Substitutions in an antibody against ribosomal protein eL38

The starting design is an antibody Fv, a pair of heavy (HC) and light (LC) variable domains, with no well-defined predicted position on its target, the eukaryotic large ribosomal subunit protein eL38. Every structure and binding change here is computed rather than measured.

Target sequence: MMHPQKFVQSRPFSPLARGTWSSRTSNKMPRKIEEIKDFLLTARRKDAKSVKIKKNKDNVKFKVRCSRYLYTLVITDKEKAEKLKQSLPPGLAVKELK

Starting design: VH: QVQLQESGPGLVKPSETLSLTCTVSGFSKTSSPDHWVRQAPGKGLEWLGVINSGGDTDYNTPFTSRLTISVDTSKNQFSLKLSSVTAADTAVYYCARERAPAIAHWGQGTLVTVSS VL: EIVLTQSPDFQSVTPKEKVTITCRASQSISGILHWYQQKPDQSPKLLIKHASILQSGIPSRFSGSGSGTDFTLTINSLEAEDAATYYCQQSYSEIWTFGQGTKLEIK

Numbering runs sequentially along each chain. Antibody residues carry HC or LC, and all others belong to the target. Each trial is compared with the parent, the best design so far.

Does the framework substitution LC K49H improve complementarity with the target? Prediction: No, binding worsens. A long cation becomes a shorter, mostly neutral ring, but neither design docks reliably, so no contact explains the loss.

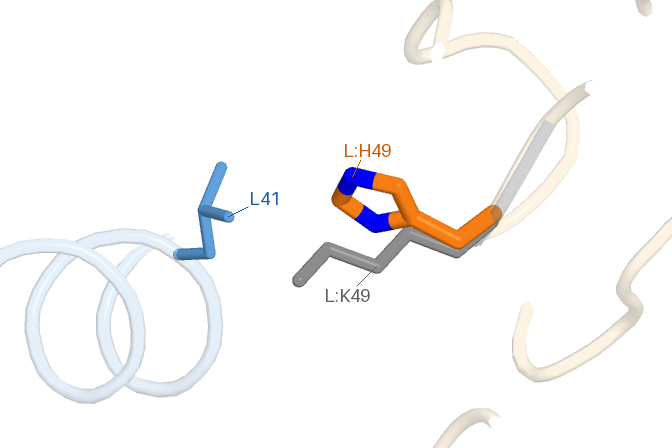
LC K49H with target Leu41, old binder overlaid on the new pose (old side chain gray, new orange, target blue). Dashes in these pictures mark polar contacts in a single prediction; the description keeps to bonds found in a majority of the models.

What does LC H50V, in CDR-L2, do to binding strength? Prediction: It decreases. Valine lacks histidine's hydrogen-bonding ring, which may matter, although the pose remains uncertain.

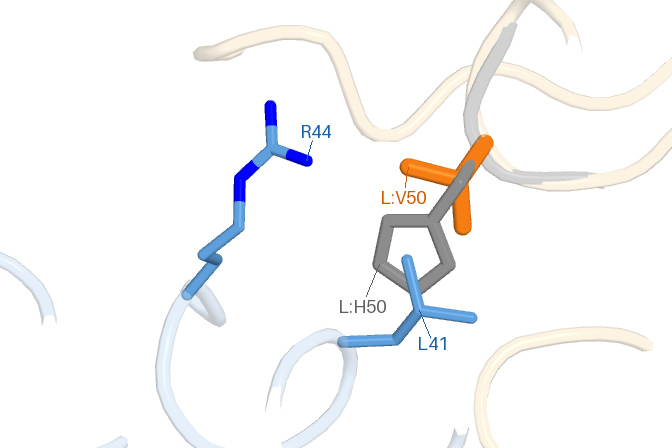
LC H50V, overlaid, with target Leu41 and Arg44.

Does HC D56N, in CDR-H2, improve, impair or maintain binding? Prediction: It likely impairs it. Asparagine keeps the shape and removes the charge. That hints at a useful carboxylate, though no partner can be assigned.

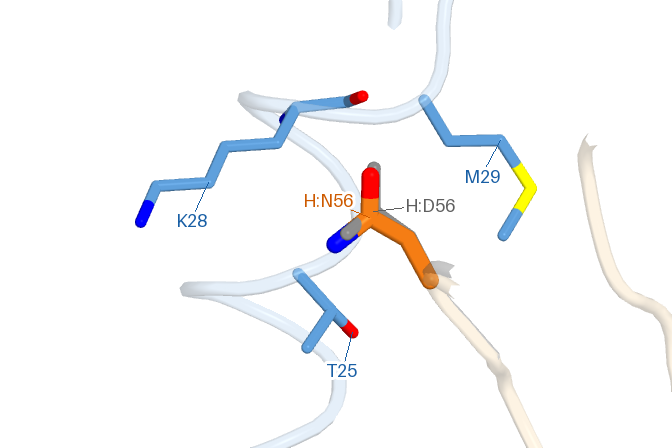
HC D56N, overlaid, with target Thr25, Lys28 and Met29.

Do HC P33Q in CDR-H1 and LC I32S in CDR-L1 together raise binding? Prediction: They don't; binding is about flat. Both add polarity without settling the pose. Their separate effects are unknown, and the parent stays.

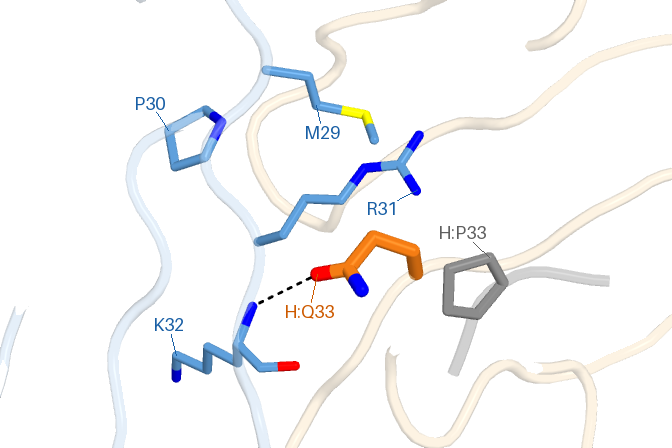
HC P33Q with target Met29, Pro30, Arg31 and Lys32.

Would HC P33D with HC D56N give us a better binder? Prediction: No, a worse one. CDR-H1 gains an acid while CDR-H2 loses one. There are no dependable contacts to inspect, but HC D56N is unfavorable alone, so HC P33D need not be responsible.

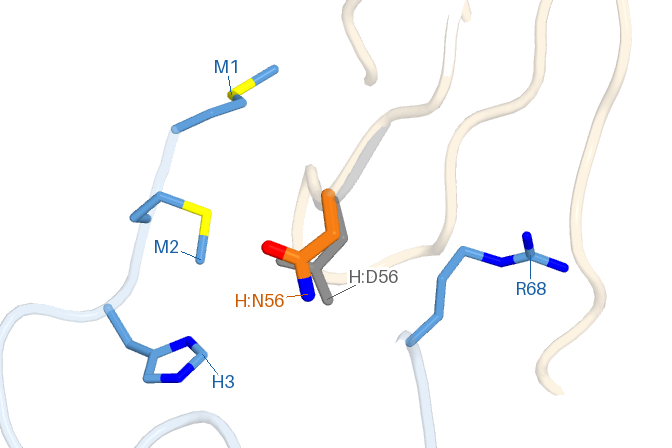
HC D56N, overlaid, with target Met1, Met2, His3 and Arg68.

Does HC R99H, in CDR-H3, improve the fit? Prediction: No, binding worsens. Losing arginine's reach and positive charge is a plausible cause, which the unsettled pose cannot confirm.

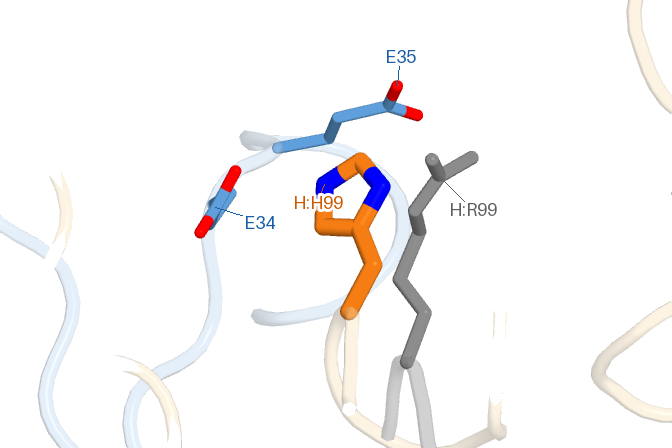
HC R99H with target Glu34 and Glu35.

How does LC I32Y affect binding strength? Prediction: It decreases. An aromatic ring may be too bulky for this CDR-L1 position, although the placement is too uncertain to show a clash.

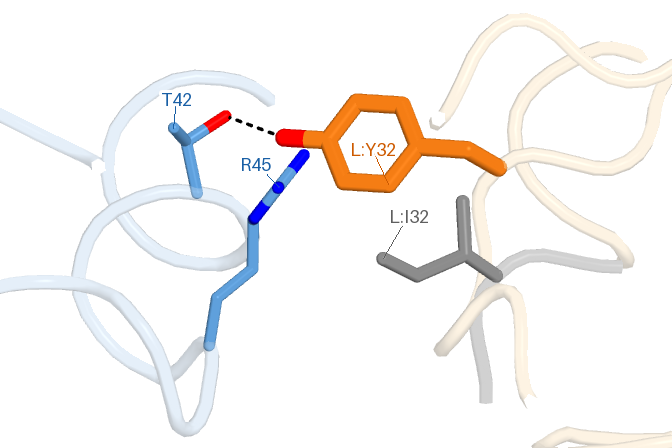
LC I32Y with target Thr42 and Arg45.

Should LC Y92I, in CDR-L3, improve, impair or maintain binding? Prediction: It likely impairs it. A branched aliphatic group replaces a flat ring and its hydroxyl, again with no reliable contacts to explain the result. The starting design remains the parent.

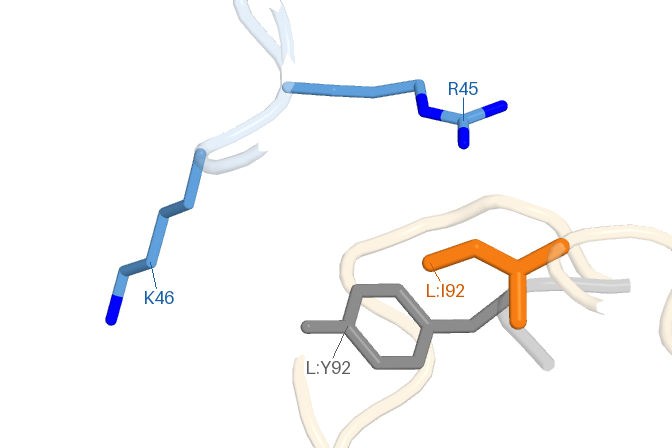
LC Y92I with target Arg45 and Lys46.

Do HC A100T in CDR-H3 and LC S30D in CDR-L1 raise binding? Prediction: They do, by a large margin. The antibody now takes a well-defined pose. HC Thr100 rests against Arg31, Ile33 and Tyr71 on the target's strands and hydrogen bonds to the Lys32 backbone, a setting suited to a residue with both a methyl and a hydroxyl. LC Asp30 lies against Lys46 in a target loop, pairing with its charge and hydrogen bonding to its backbone.

Anchoring two separate patches may be what fixes the orientation, but neither substitution can be credited alone. Both carry forward.

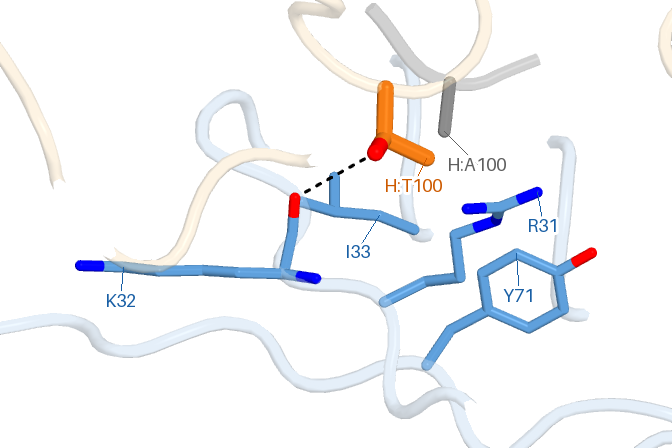
HC A100T with target Arg31, Lys32, Ile33 and Tyr71.

Would LC G31E, in CDR-L1, give us a better binder than this new parent? Prediction: No, a far worse one. LC Gly31 makes no lasting target contact, yet with glutamate the defined pose disappears. Perhaps this version of the loop cannot accommodate the added side chain.

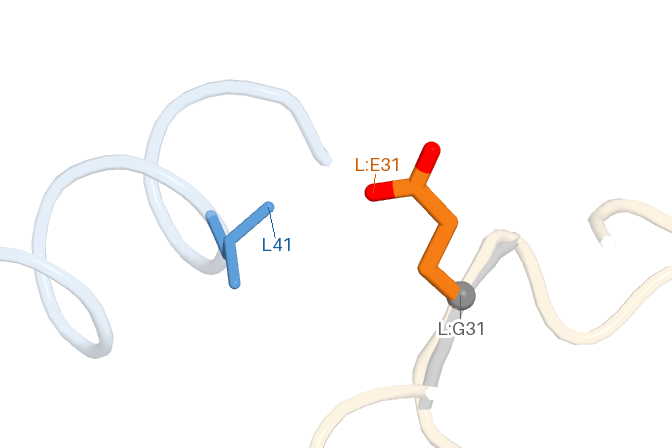
LC G31E with target Leu41, the variant overlaid on the earlier design's pose.

Does LC E94T, in CDR-L3, improve complementarity? Prediction: No, binding worsens. LC Glu94 lies against Arg68 and Tyr69 and forms a salt bridge with Arg68. Threonine only grazes them, and the pose shifts. This position appears to need glutamate's length and charge.

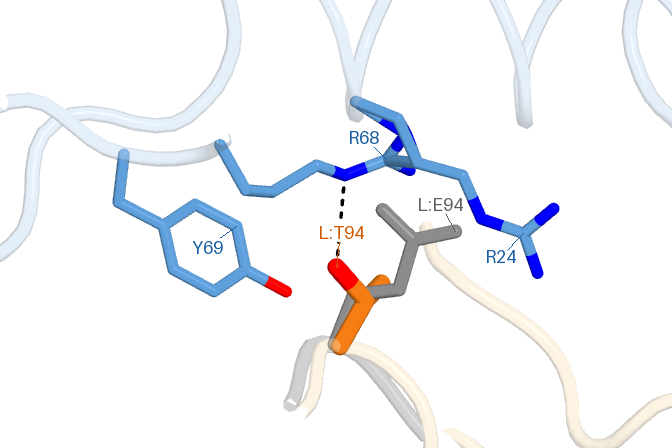
LC E94T, overlaid, with target Arg24, Arg68 and Tyr69.

What is the impact of LC I32V on binding strength? Prediction: It increases. LC Ile32 merely brushes Arg45, whereas valine, one carbon smaller, settles against it. A compact hydrophobic group may let the loop approach more closely. That fits tyrosine's poor showing, while serine, tried only in a pair, tells us little. LC Val32 joins the parent.

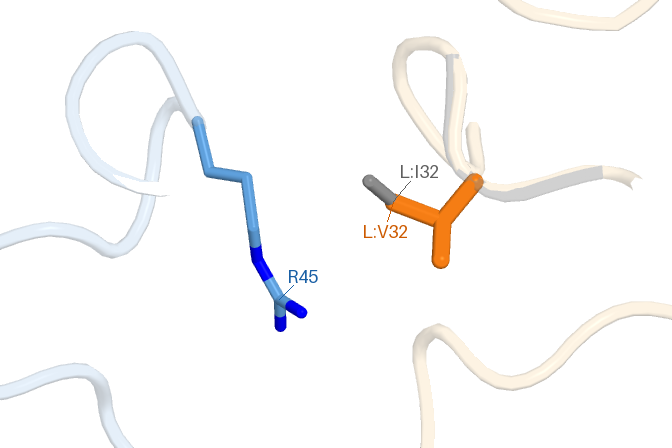
LC I32V, overlaid, with target Arg45.

Do HC D58W in CDR-H2 and LC H50Y in CDR-L2 improve, impair or maintain binding? Prediction: They likely impair it severely. HC Asp58 forms a salt bridge with Lys28 and a hydrogen bond to Tyr69, and tryptophan trades these for contact with Thr25, Ser26 and Asn27. LC His50 sits against helical Asp38 and Leu41 and hydrogen bonds to Asp38. Tyrosine keeps Leu41 but bonds to Thr42 instead.

The pose shifts, and although the LC Glu94 backbone gains a hydrogen bond to Tyr69, HC Thr57 loses Lys28, HC Pro101 loses Asp38, and LC Lys49 loses its salt bridge with Glu35. The larger rings seem to displace a polar network, though their shares of the damage cannot be separated. Neither is kept.

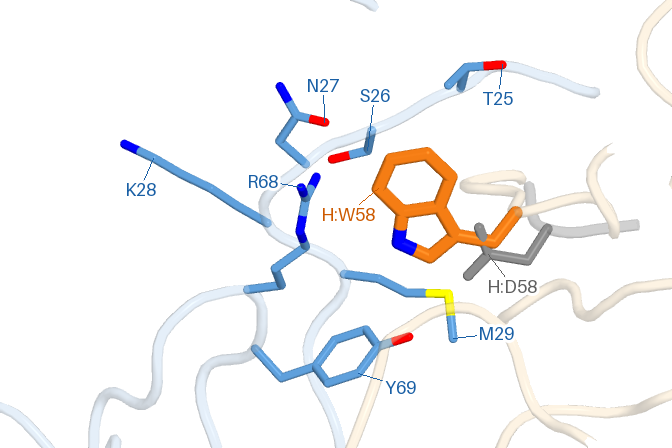
HC D58W with target Thr25 through Met29, Arg68 and Tyr69.

Do HC S31N in CDR-H1 and HC S53A in CDR-H2 raise binding? Prediction: They don't; binding is roughly unchanged. The pose moves, but neither position holds a steady target contact before or after, which probably explains the indifference. The parent keeps both serines.

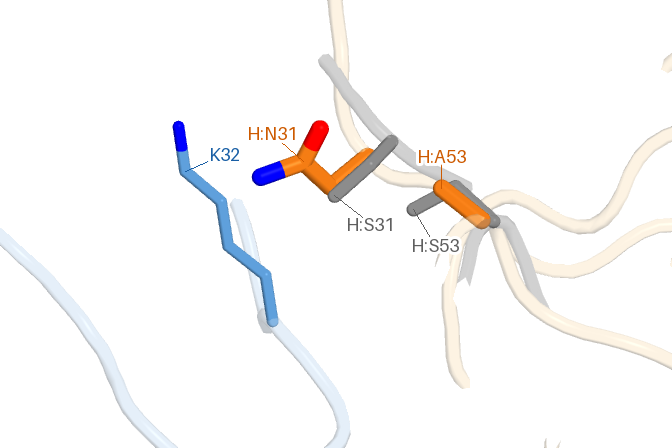
HC S31N and HC S53A with target Lys32.

Would LC G31E, made on the present parent, give us a better binder? Prediction: Yes, a better one. Where glycine has no steady partner, LC Glu31 leans on Leu41, presumably through its methylene groups. The pose shifts and the salt bridge from LC Lys49 to Glu35 is lost, yet the variant becomes the parent.

Only LC I32V distinguishes this background from the one in which the same substitution does so badly. The smaller neighbor may leave the loop room to place the glutamate.

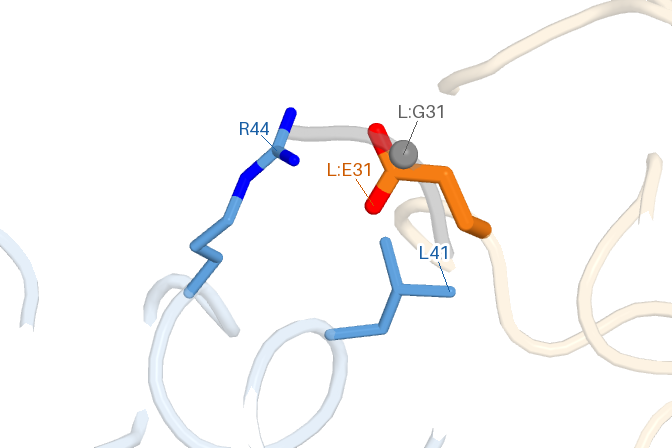
LC G31E with target Leu41 and Arg44.

Does LC D30E improve complementarity? Prediction: No, binding worsens greatly. Both acids contact Arg45 and Lys46 and hydrogen bond to the Lys46 backbone, and glutamate even avoids aspartate's close approach to the like-charged Asp47. However, LC Val32 loses its packing against Arg45. The extra methylene may push the loop out of register, and aspartate stays.

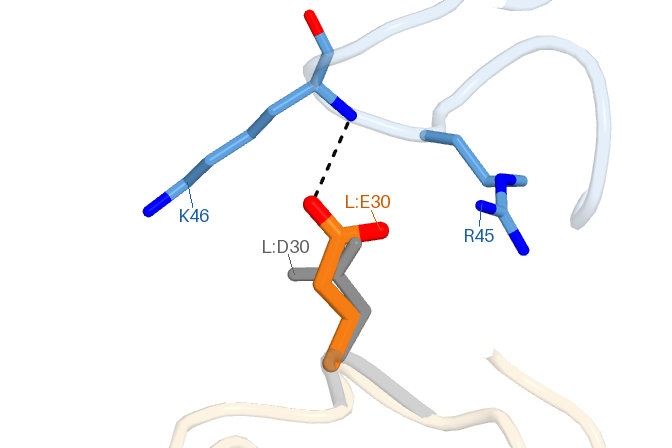
LC D30E, overlaid, with target Arg45 and Lys46.

The best design of the series carries HC A100T with LC S30D, G31E and I32V. It has a confidently modelled interface and is predicted to bind far better than the start.

Final design: VH: QVQLQESGPGLVKPSETLSLTCTVSGFSKTSSPDHWVRQAPGKGLEWLGVINSGGDTDYNTPFTSRLTISVDTSKNQFSLKLSSVTAADTAVYYCARERTPAIAHWGQGTLVTVSS VL: EIVLTQSPDFQSVTPKEKVTITCRASQSIDEVLHWYQQKPDQSPKLLIKHASILQSGIPSRFSGSGSGTDFTLTINSLEAEDAATYYCQQSYSEIWTFGQGTKLEIK

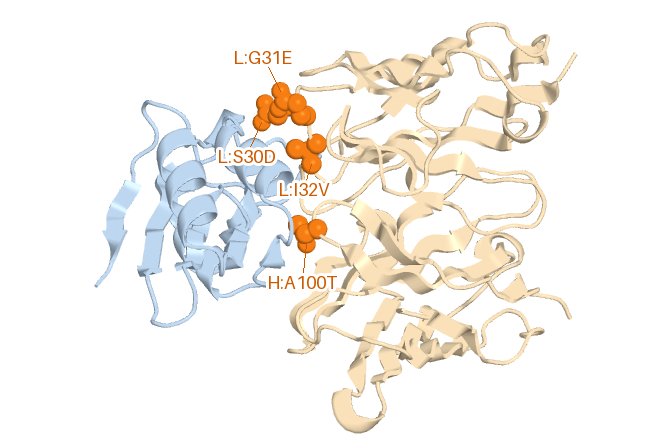
The final complex, with the target pale blue, the antibody pale orange and side chains that differ from the start as orange spheres.

What, then, does this target want from a binder? The predictions favor a small hydrogen-bonding side chain against its strands, as in HC Thr100, and a closely fitted CDR-L1: short, acidic LC Asp30 at Lys46, compact LC Val32 at Arg45 and, with that valine present, LC Glu31 at Leu41.

Around these they favor matched charges. HC Asp58, HC Glu98 and LC Glu94 meet Lys28, Arg31 and Arg68 respectively, while HC Arg99 meets Glu34 and Glu35, and LC Lys49 meets Asp38. They also favor keeping HC Asp56 at Met29, the polar ring of LC His50 at Asp38 and aromatic LC Tyr92 at Arg45.

They disfavor removing the tested charges, lengthening LC Asp30, placing tyrosine at LC position 32, putting LC Glu31 beside LC Ile32, and introducing large aromatics at HC position 58 and LC position 50 together.